The target is RecR, a bacterial protein involved in recombinational DNA repair. Its binding site combines exposed nonpolar side chains on helices with neighboring loops and a few charged groups. The binder is a 75-residue miniprotein that meets this surface with its first and third helices.

Target sequence: MAGYVATVEKLIAELGRLPGVGAKTAERLAHHILKVPAEEALALAEAIRQAKQRVGYCPICHNLVESDHELCAICRDPRRDHGIICVVEQCRDLMALESAGTYQGVYHVLHGRLAPLQGISAEHLTLESLERRMRSGTVREVILATNPNLEGDGTALWISQHLGGLGVPITKLARGLASGSTLEFANKEMLVDALNGRQAFHP

Starting binder: MSEKRRAMMEQAEFLLNAIEYYLRERGFSDREVRRIMGYFRRLVREAEGGSDEEMMEVLEYMKSFAEQVMGMPAR

The two are predicted to dock like this:
């Protein structure tokens, strides 16, 4: 990074903090940003600023919304079956399941998974909120759609162990997805099959 | 107990639960599960009295075992 003026060095450094962006990629992106017309480059900066200022999380399911305290499009849709909650780790997993086009219930976004060595415990996830939803008396089923890897399965086990006594049936997506993968990258047919083949989860 | 040690013990419990779940999912008998889980619980107990490095070695071994069982075909 030596040899760039300070503002370019800063731009490269910030881009390099993004997941999947290494030093060489960050440098290429910075040069592209510098080369394009200012209004094109600044449109990106404005999009970032607007997202950080305006985007919040649904107070019920923690999905992305344009403003805090506003229900997301799914939670406010009366055509959805609000008696079935599909629990996912991240908003992007919710988007993958939605793009498959067959799920008619609502969601709950945990915003992570259990990872004790990384300092991520149940209190860092939206698990207390999920418990309150399950105690409401309006939920007939909870589908665990955590990623099909060790951390996702361990998170599903935690939910079953700690929330399984609330009288709400818990099911888990069928194991047709590649172990160690994420829902975000599973193809549409695999997600449909996993949802349709979901099974009672009593570990 | 230090914060780091607490996290390691929490990870040990996380892994014990996952291992037992995977063994049953793969069709191991109750007797087989009890024997294997007994071994891992002893391994954790022994590492509890040892260094952080010894505990981390046990945790890495348990993680590897869990992932191996997760990848096995059903019995």
């Amino acid at each position: 990074m030596a040899g760039y003026v300070a503002t370019v060095e800063k731009l490269i450094a910030e881009l390099g903090r993004l997941p999947g962006v290494g030093a060489k990629t960050a440098e290429r992106l910075a040069h592209h940003i510098l080369k394009v017309p200012a209004e094109e480059a600044l449109a990106l900066a404005e999009a970032i600023r607007q997202a950080k200022q305006r985007v919040g999380y649904c107070p019920i399911c923690h999905n992305l919304v344009e403003s805090d305290h506003e229900l997301c499009a799914i939670c406010r849709d009366p055509r959805r079956d609000h008696g079935i909650i599909c629990v996912v780790e991240q908003c992007r997993d919710l988007m993958a399941l939605e793009s498959a086009g067959t799920y008619q219930g609502v969601y709950h976004v945990l915003h992570g998974r259990l990872a004790p060595l990384q300092g991520i415990s149940a209190e860092h996830l939206t698990l207390e909120s999920l418990e309150r939803r399950m105690r409401s008396g309006t939920v007939r089923e909870v589908i665990l759609a955590t990623n099909p890897n060790l951390e996702g399965d361990g998170t599903a086990l935690w939910i079953s162990q700690h929330l399984g006594g609330l009288g709400v049936p818990i099911t888990k997506l069928a194991r047709g997805l590649a172990s160690g993968s994420t829902l975000e990258f599973a193809n549409k047919e695999m997600l449909v099959d996993a949802l349709n083949g979901r099974q009672a989860f009593h570990p | 107990m230090s914060e780091k040690r607490r996290a390691m013990m929490e990870q040990a419990e996380f892994l014990l639960n996952a291992i037992e779940y995977y063994l049953r999912e793969r069709g191991f008998s109750d007797r087989e599960v009890r024997r294997i889980m007994g071994y891992f619980r002893r391994l954790v107990r022994e590492a509890e009295g040892g260094s952080d490095e010894e505990m981390m070695e046990v945790l890495e071994y348990m993680k590897s075992f869990a992932e191996q069982v997760m990848g096995m075909p059903a019995r």

All structures here are predictions, and every effect on binding is computed from them rather than measured.

At the start, binder Met8, Glu10, Gln11, Met56 and Leu59 gather around target Pro116 and Leu117. Binder Phe14 reaches from that patch to the target helix bearing Leu150, Asp153 and Leu157, along which binder Tyr21 and Tyr22 also lie. Each variant is made from, and compared with, the best design so far, called the working design.

The variant Q11M/F14R is far less likely to bind, by the model. Binder Gln11 originally rests against target Pro116 and Leu117, while the Phe14 ring covers target Leu114, Pro116, Glu151 and Gly154. The variant has no reliable predicted placement. Putting a charge where an aromatic ring fits is a plausible cause, though the two edits are not separated.

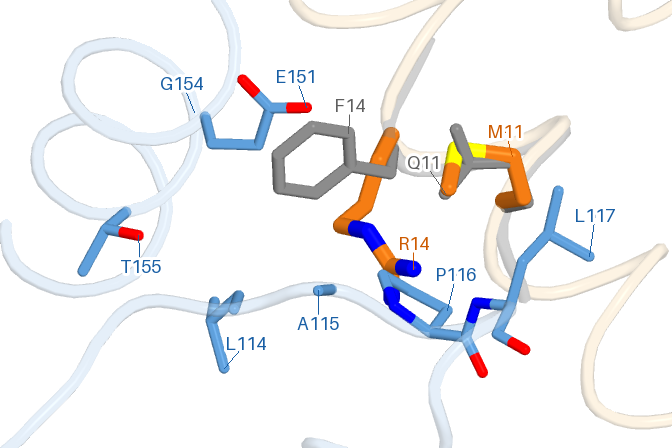
Q11M/F14R overlaid on the earlier pose near target Leu114, Pro116, Leu117 and Glu151, with old side chains gray, new ones orange and target residues blue. These views use one predicted model apiece and draw its polar contacts as dashes; the discussion ignores those that don't recur across predictions.

L59P is predicted to destabilize the complex severely. Binder Leu59, in helix 3, lies against target Leu117, and with proline there the model finds no convincing docking. Proline lacks the amide hydrogen that a helix uses for hydrogen bonding, so it may distort the backbone as well as remove leucine's packing.

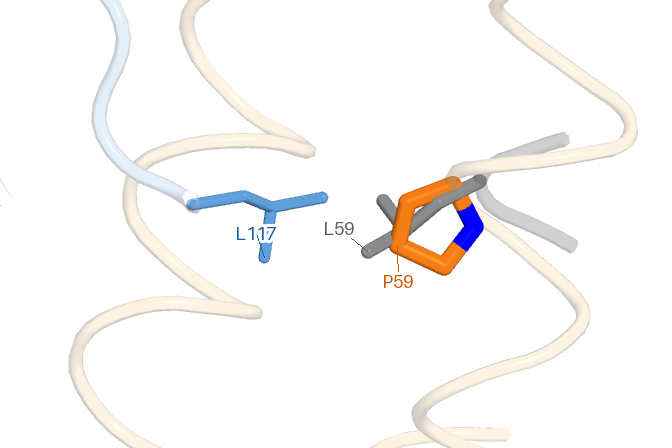
L59P beside target Leu117.

E10Y/F14L/E67I underperforms in silico by a wide margin. Beforehand, binder Glu10 contacts target Pro116 and binder Glu67 grazes target Leu150; afterward, the binder cannot be placed with confidence. This variant also gives up binder Phe14, suggesting that even a nonpolar leucine may not replace the broad ring, although the other edits could share the blame.

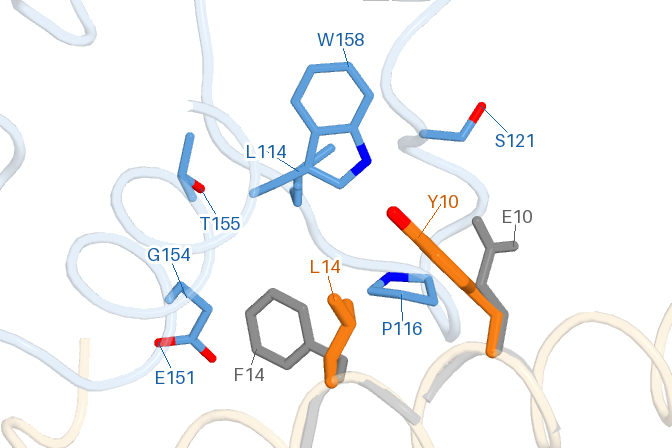
E10Y and F14L overlaid on the earlier pose near target Leu114, Pro116, Glu151 and Gly154.

With L15N/E25Q, predicted binding is about the same, and the edits are not kept. Binder Asn15 only brushes target Leu150, where leucine had packed, and the neutral binder Gln25 loses the salt bridge to target Arg175. Elsewhere, target Leu150 trades its contact with binder Tyr22 for one with binder Phe14, and binder Gln11 gains a hydrogen bond to the backbone of target Leu117. Either the lost contacts matter little or the new ones compensate.

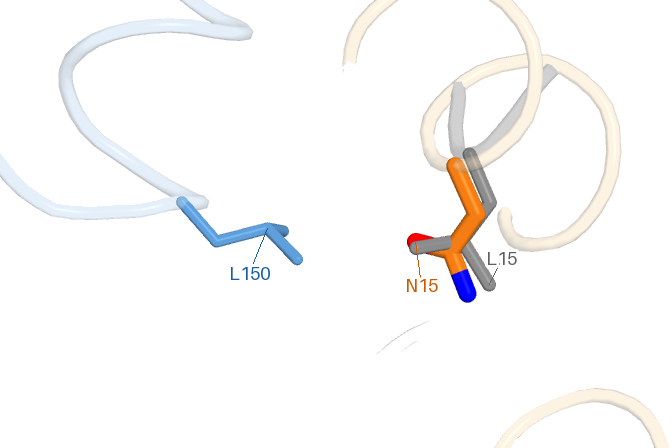
L15N beside target Leu150.

A7E/N17H is expected to hurt badly. Binder Ala7 sits at the fringe of target Pro116 and Leu117, and binder Asn17 at the fringe of target Leu157 and Gln161. Such light contacts do not explain why the variant has no dependable pose, though a carboxylate may be unwelcome beside the nonpolar patch.

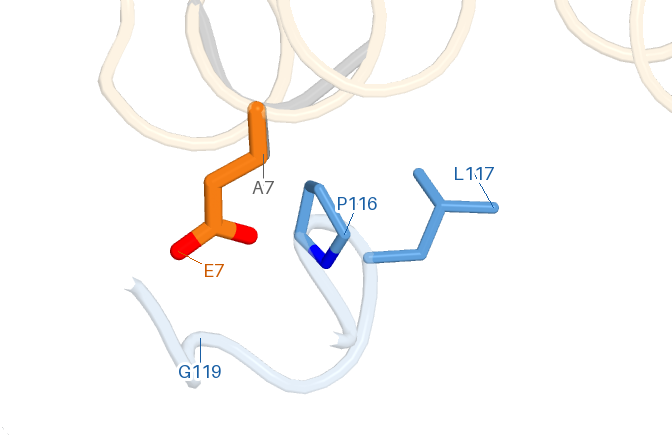
A7E overlaid on the earlier pose near target Pro116, Leu117 and Gly119.

A66S/E67G is expected to reduce affinity sharply. Binder Ser66 skims target Leu150 as alanine did, while binder Gly67 loses glutamate's faint contact with it. Binder Tyr22 also stops packing against target Leu150, and binder Met70 against target Asn149. Serine and glycine both favor helices less than the residues they replace, so helix 3 may become a looser support.

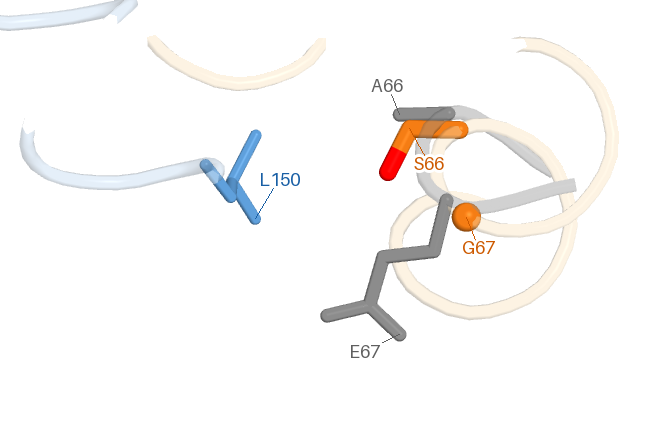
A66S/E67G beside target Leu150.

A18L is predicted to stabilize the complex, and it enters the working design. The methyl group of binder Ala18 scarcely reaches target Leu150 and Leu157, whereas leucine settles against target Leu150, Asp153 and Gly154. This lone edit owns the gain. Glycine leaves room on a helix surface, and leucine probably fills that space while burying more nonpolar area.

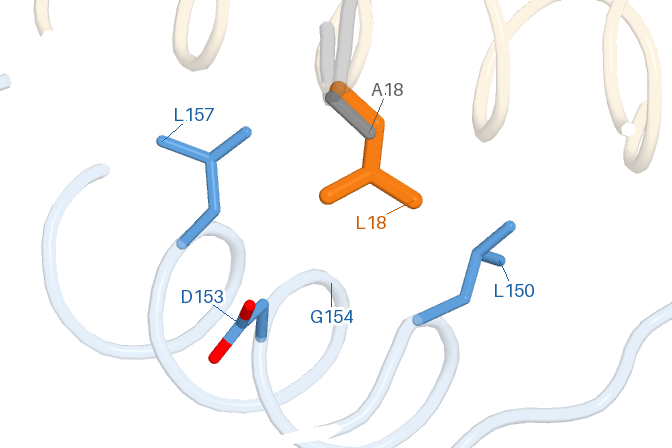
A18L among target Leu150, Asp153, Gly154 and Leu157.

A7R/N17A/Y21L performs much like the working design in silico and is set aside. Binder Arg7 reaches target Leu117 and Gly119, while binder Ala17 keeps only a glancing contact with target Leu157. Binder Leu21 holds target Leu157 and Pro203 but loses tyrosine's contact with target Phe201. A gain at one end of the helix may offset a loss at the other.

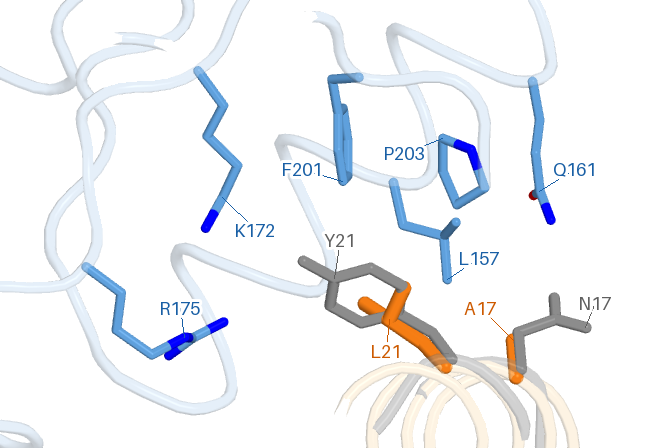
N17A and Y21L near target Leu157, Gln161, Phe201 and Pro203.

By the model, L59W makes binding much less likely. In the working design, binder Leu59 now makes only marginal contact with target Leu117. Tryptophan packs against that residue, but binder Met56 ceases to. The bulky indole may disturb its neighbors, and together with the proline result this suggests that position 59 needs to fit the binder's own structure.

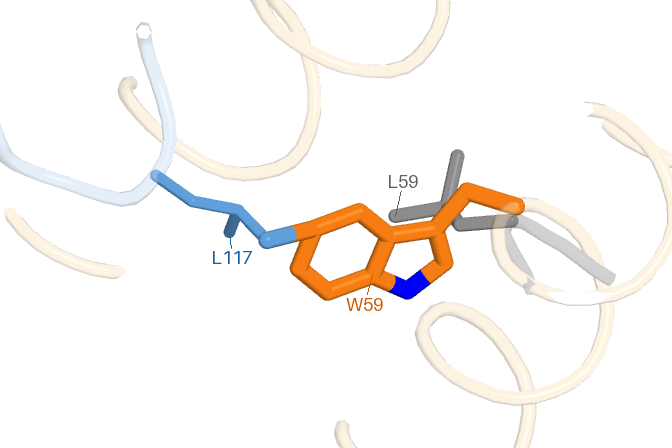
L59W beside target Leu117.

Y21I/R26M falls far short of the working design in silico. Binder Ile21 retains target Leu157 and Pro203 but loses target Phe201, and binder Met26 makes no lasting contact where arginine had been close to target Arg175. The contacts do not explain the drop: leucine at 21 had the same partners in a tolerated variant, and removing a like charge would ordinarily help. Isoleucine's branching near the backbone may suit the helix poorly, or binder Arg26 may have an unseen role.

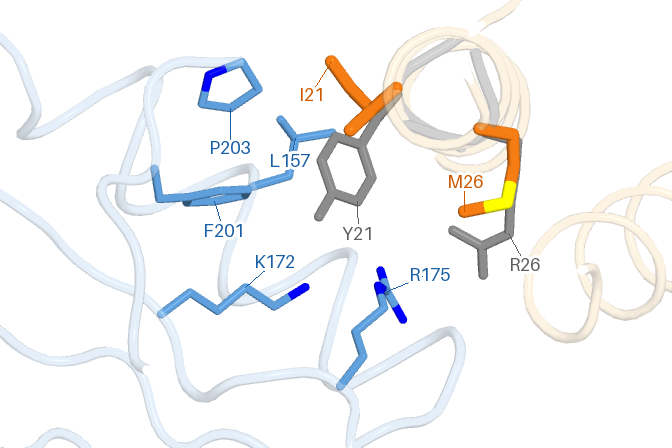
Y21I/R26M near target Leu157, Arg175, Phe201 and Pro203.

For Y22K/E25H/R26Q, the prediction is a strongly destabilized complex. Binder Lys22 replaces tyrosine's hydrogen bond to target Asp153 with a salt bridge, but also approaches the positive target Lys172. Binder His25 exchanges the salt bridge to target Arg175 for a hydrogen bond to the backbone of target His202. Binder Gln26 has no stable partner, and binder Met70 gains contact with target Leu150. Losing the aromatic ring and adding repulsion may outweigh the new bonds, though binder Arg26 is again among the residues removed.

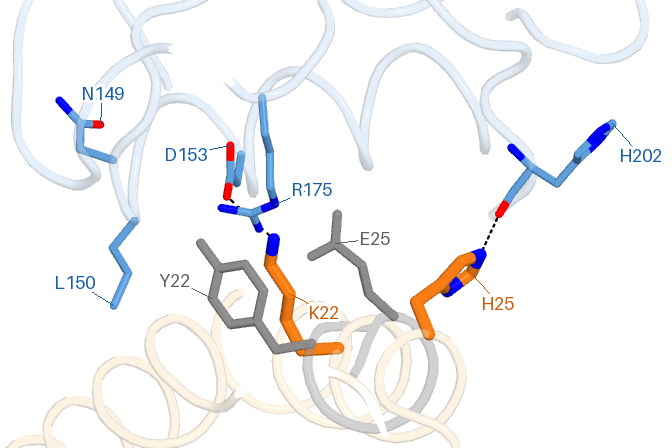
Y22K and E25H near target Asp153, Arg175 and His202.

N17P leaves expected affinity essentially unchanged and is not adopted. Binder Pro17 presses against target Leu157, which asparagine only grazed, and binder Leu18 gains the same partner. The added packing may balance the usual cost of proline in a helix.

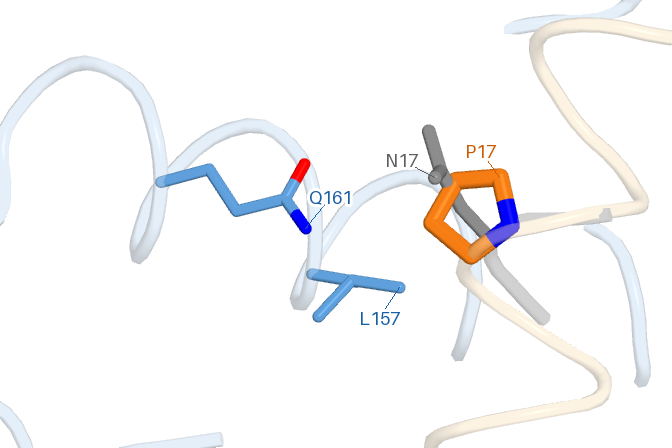
N17P beside target Leu157 and Gln161.

A7R/G71N is expected to enhance affinity, and both edits are carried forward. Where alanine hardly reached the target, binder Arg7 lies across target Pro116, Leu117 and Gly119. Binder position 71 makes no persistent contact before or after. Packing by arginine's long side chain is therefore the likelier source of the gain, but A7R was also part of a neutral variant and is never tested alone.

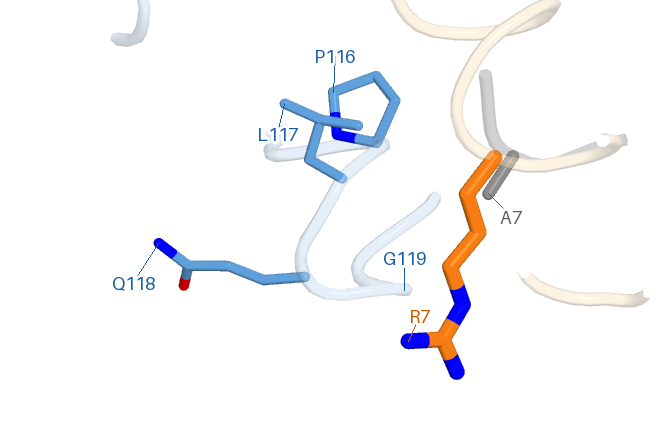
A7R near target Pro116, Leu117, Gln118 and Gly119.

Q11E is expected neither to help nor to hurt, so glutamine stays. Binder Glu11 has nearly the same shape and meets the same target residues, Pro116 and Leu117. This position appears to contribute through packing, with little regard for the added charge.

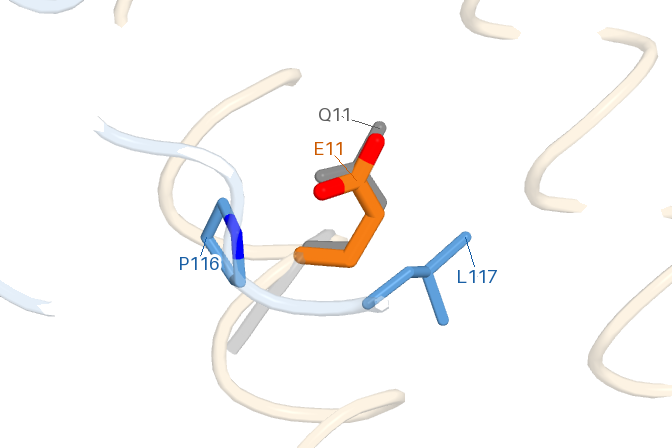
Q11E beside target Pro116 and Leu117.

R7Q/Y61E/M70R outperforms the working design in silico and replaces it. Binder Gln7 preserves arginine's contacts, and binder position 61 remains off the interface. Binder Met70 had only loose contacts by this stage, but Arg70 forms a salt bridge with target Asp153 and hydrogen bonds to target Ser179 and the backbone of target Pro148. Its own backbone bonds to target Arg175, despite the nearby like charges. Binder Met8 and Ala66 also gain packing against target Leu117 and Leu150, respectively. The polar network is an attractive explanation, although no variant isolates it.

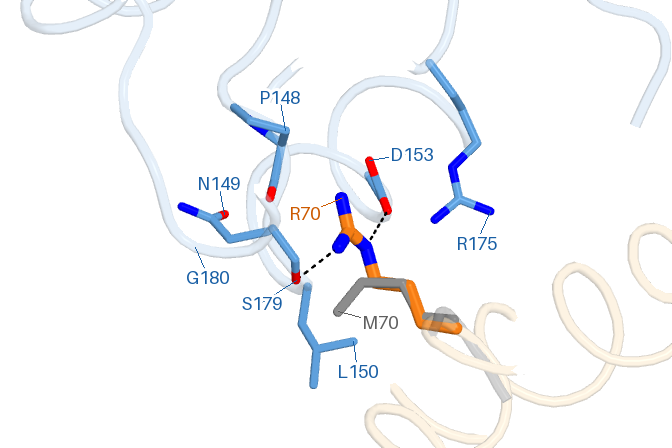
M70R among target Pro148, Asp153, Arg175 and Ser179.

N17E/Y21W is about as likely to bind as the working design, by the model, and is not retained. Binder Asn17 now packs against target Leu157 and hydrogen bonds to target Gln161; glutamate keeps only the bond. Binder Trp21 covers target Leu157, Phe201 and Pro203 as tyrosine did, adding a hydrogen bond to the backbone of target His202. The loss and gain may cancel.

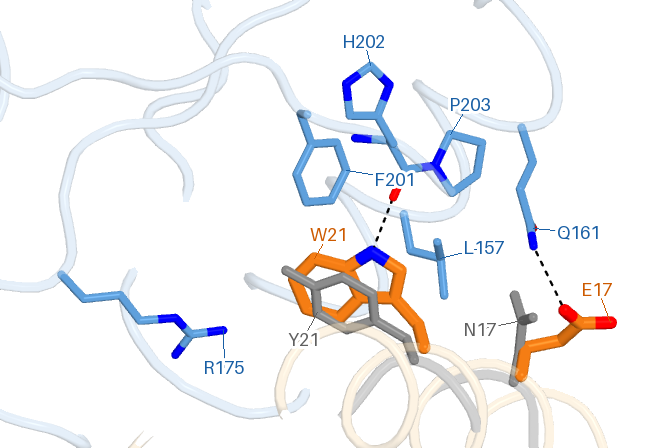
N17E/Y21W near target Leu157, Gln161, Phe201, His202 and Pro203.

N17Q makes no appreciable difference to predicted stability, and asparagine remains. Binder Gln17, longer by a methylene, loses the hydrogen bond to target Gln161 and most of the contact with target Leu157. These interactions seem to contribute little.

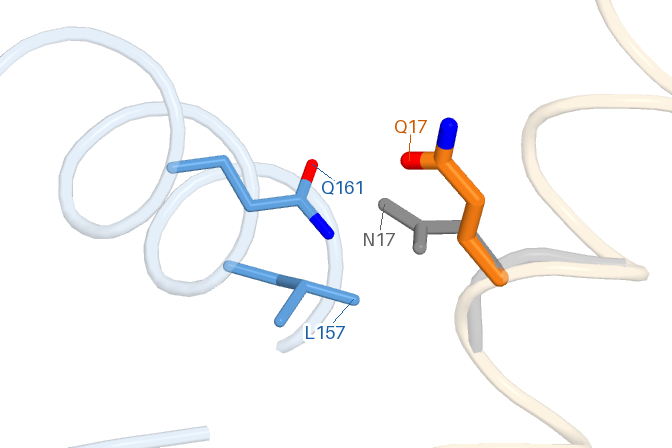
N17Q beside target Leu157 and Gln161.

Q11Y comes out level in silico and is not taken up. Binder Tyr11 leans on target Pro116 and Leu117 just as glutamine does. The larger ring finds no new partner, which may be why it brings no advantage.

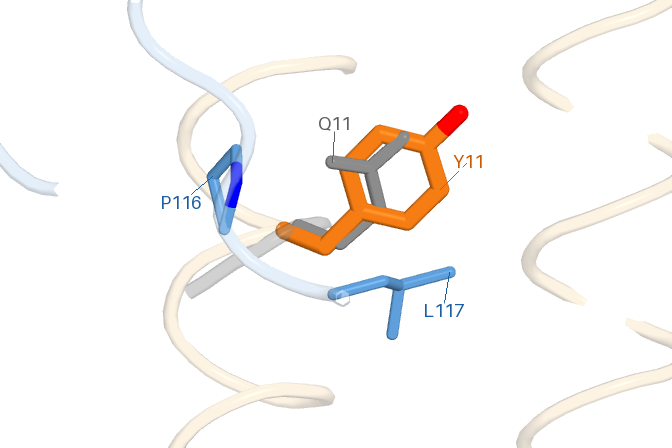
Q11Y beside target Pro116 and Leu117.

The best design overall carries A7Q/A18L/Y61E/M70R/G71N relative to the start. By the model, it is far more likely to bind than the starting design, and its interface is predicted with confidence.

Final binder: MSEKRRQMMEQAEFLLNLIEYYLRERGFSDREVRRIMGYFRRLVREAEGGSDEEMMEVLEEMKSFAEQVRNMPAR

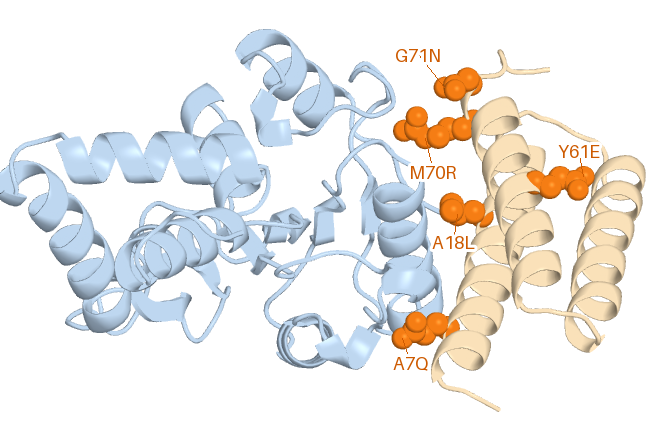
The final complex, with the target pale blue, the binder pale orange and side chains that differ from the start as orange spheres.

The predictions favor a binder that covers RecR's nonpolar patches with helix 1: phenylalanine at 14 between target Pro116 and Gly154, leucine at 18 against target Leu150 and Gly154, and a long side chain such as glutamine or arginine at 7 over target Leu117. Of these, only leucine at 18 is supported by a single edit. Tyrosine or tryptophan at binder position 21 spans target Leu157, Phe201 and Pro203. Around target Asp153, the favored arrangement pairs binder Tyr22 with Arg70 from helix 3. Binder positions 11 and 17 accept several kinds of side chain.

The predictions argue against proline or tryptophan at binder position 59. With less certainty, because the edits came in groups, they also discourage replacing binder Phe14, Tyr22 or Arg26, placing glutamate at 7 or isoleucine at 21, and putting weak helix formers at 66 and 67.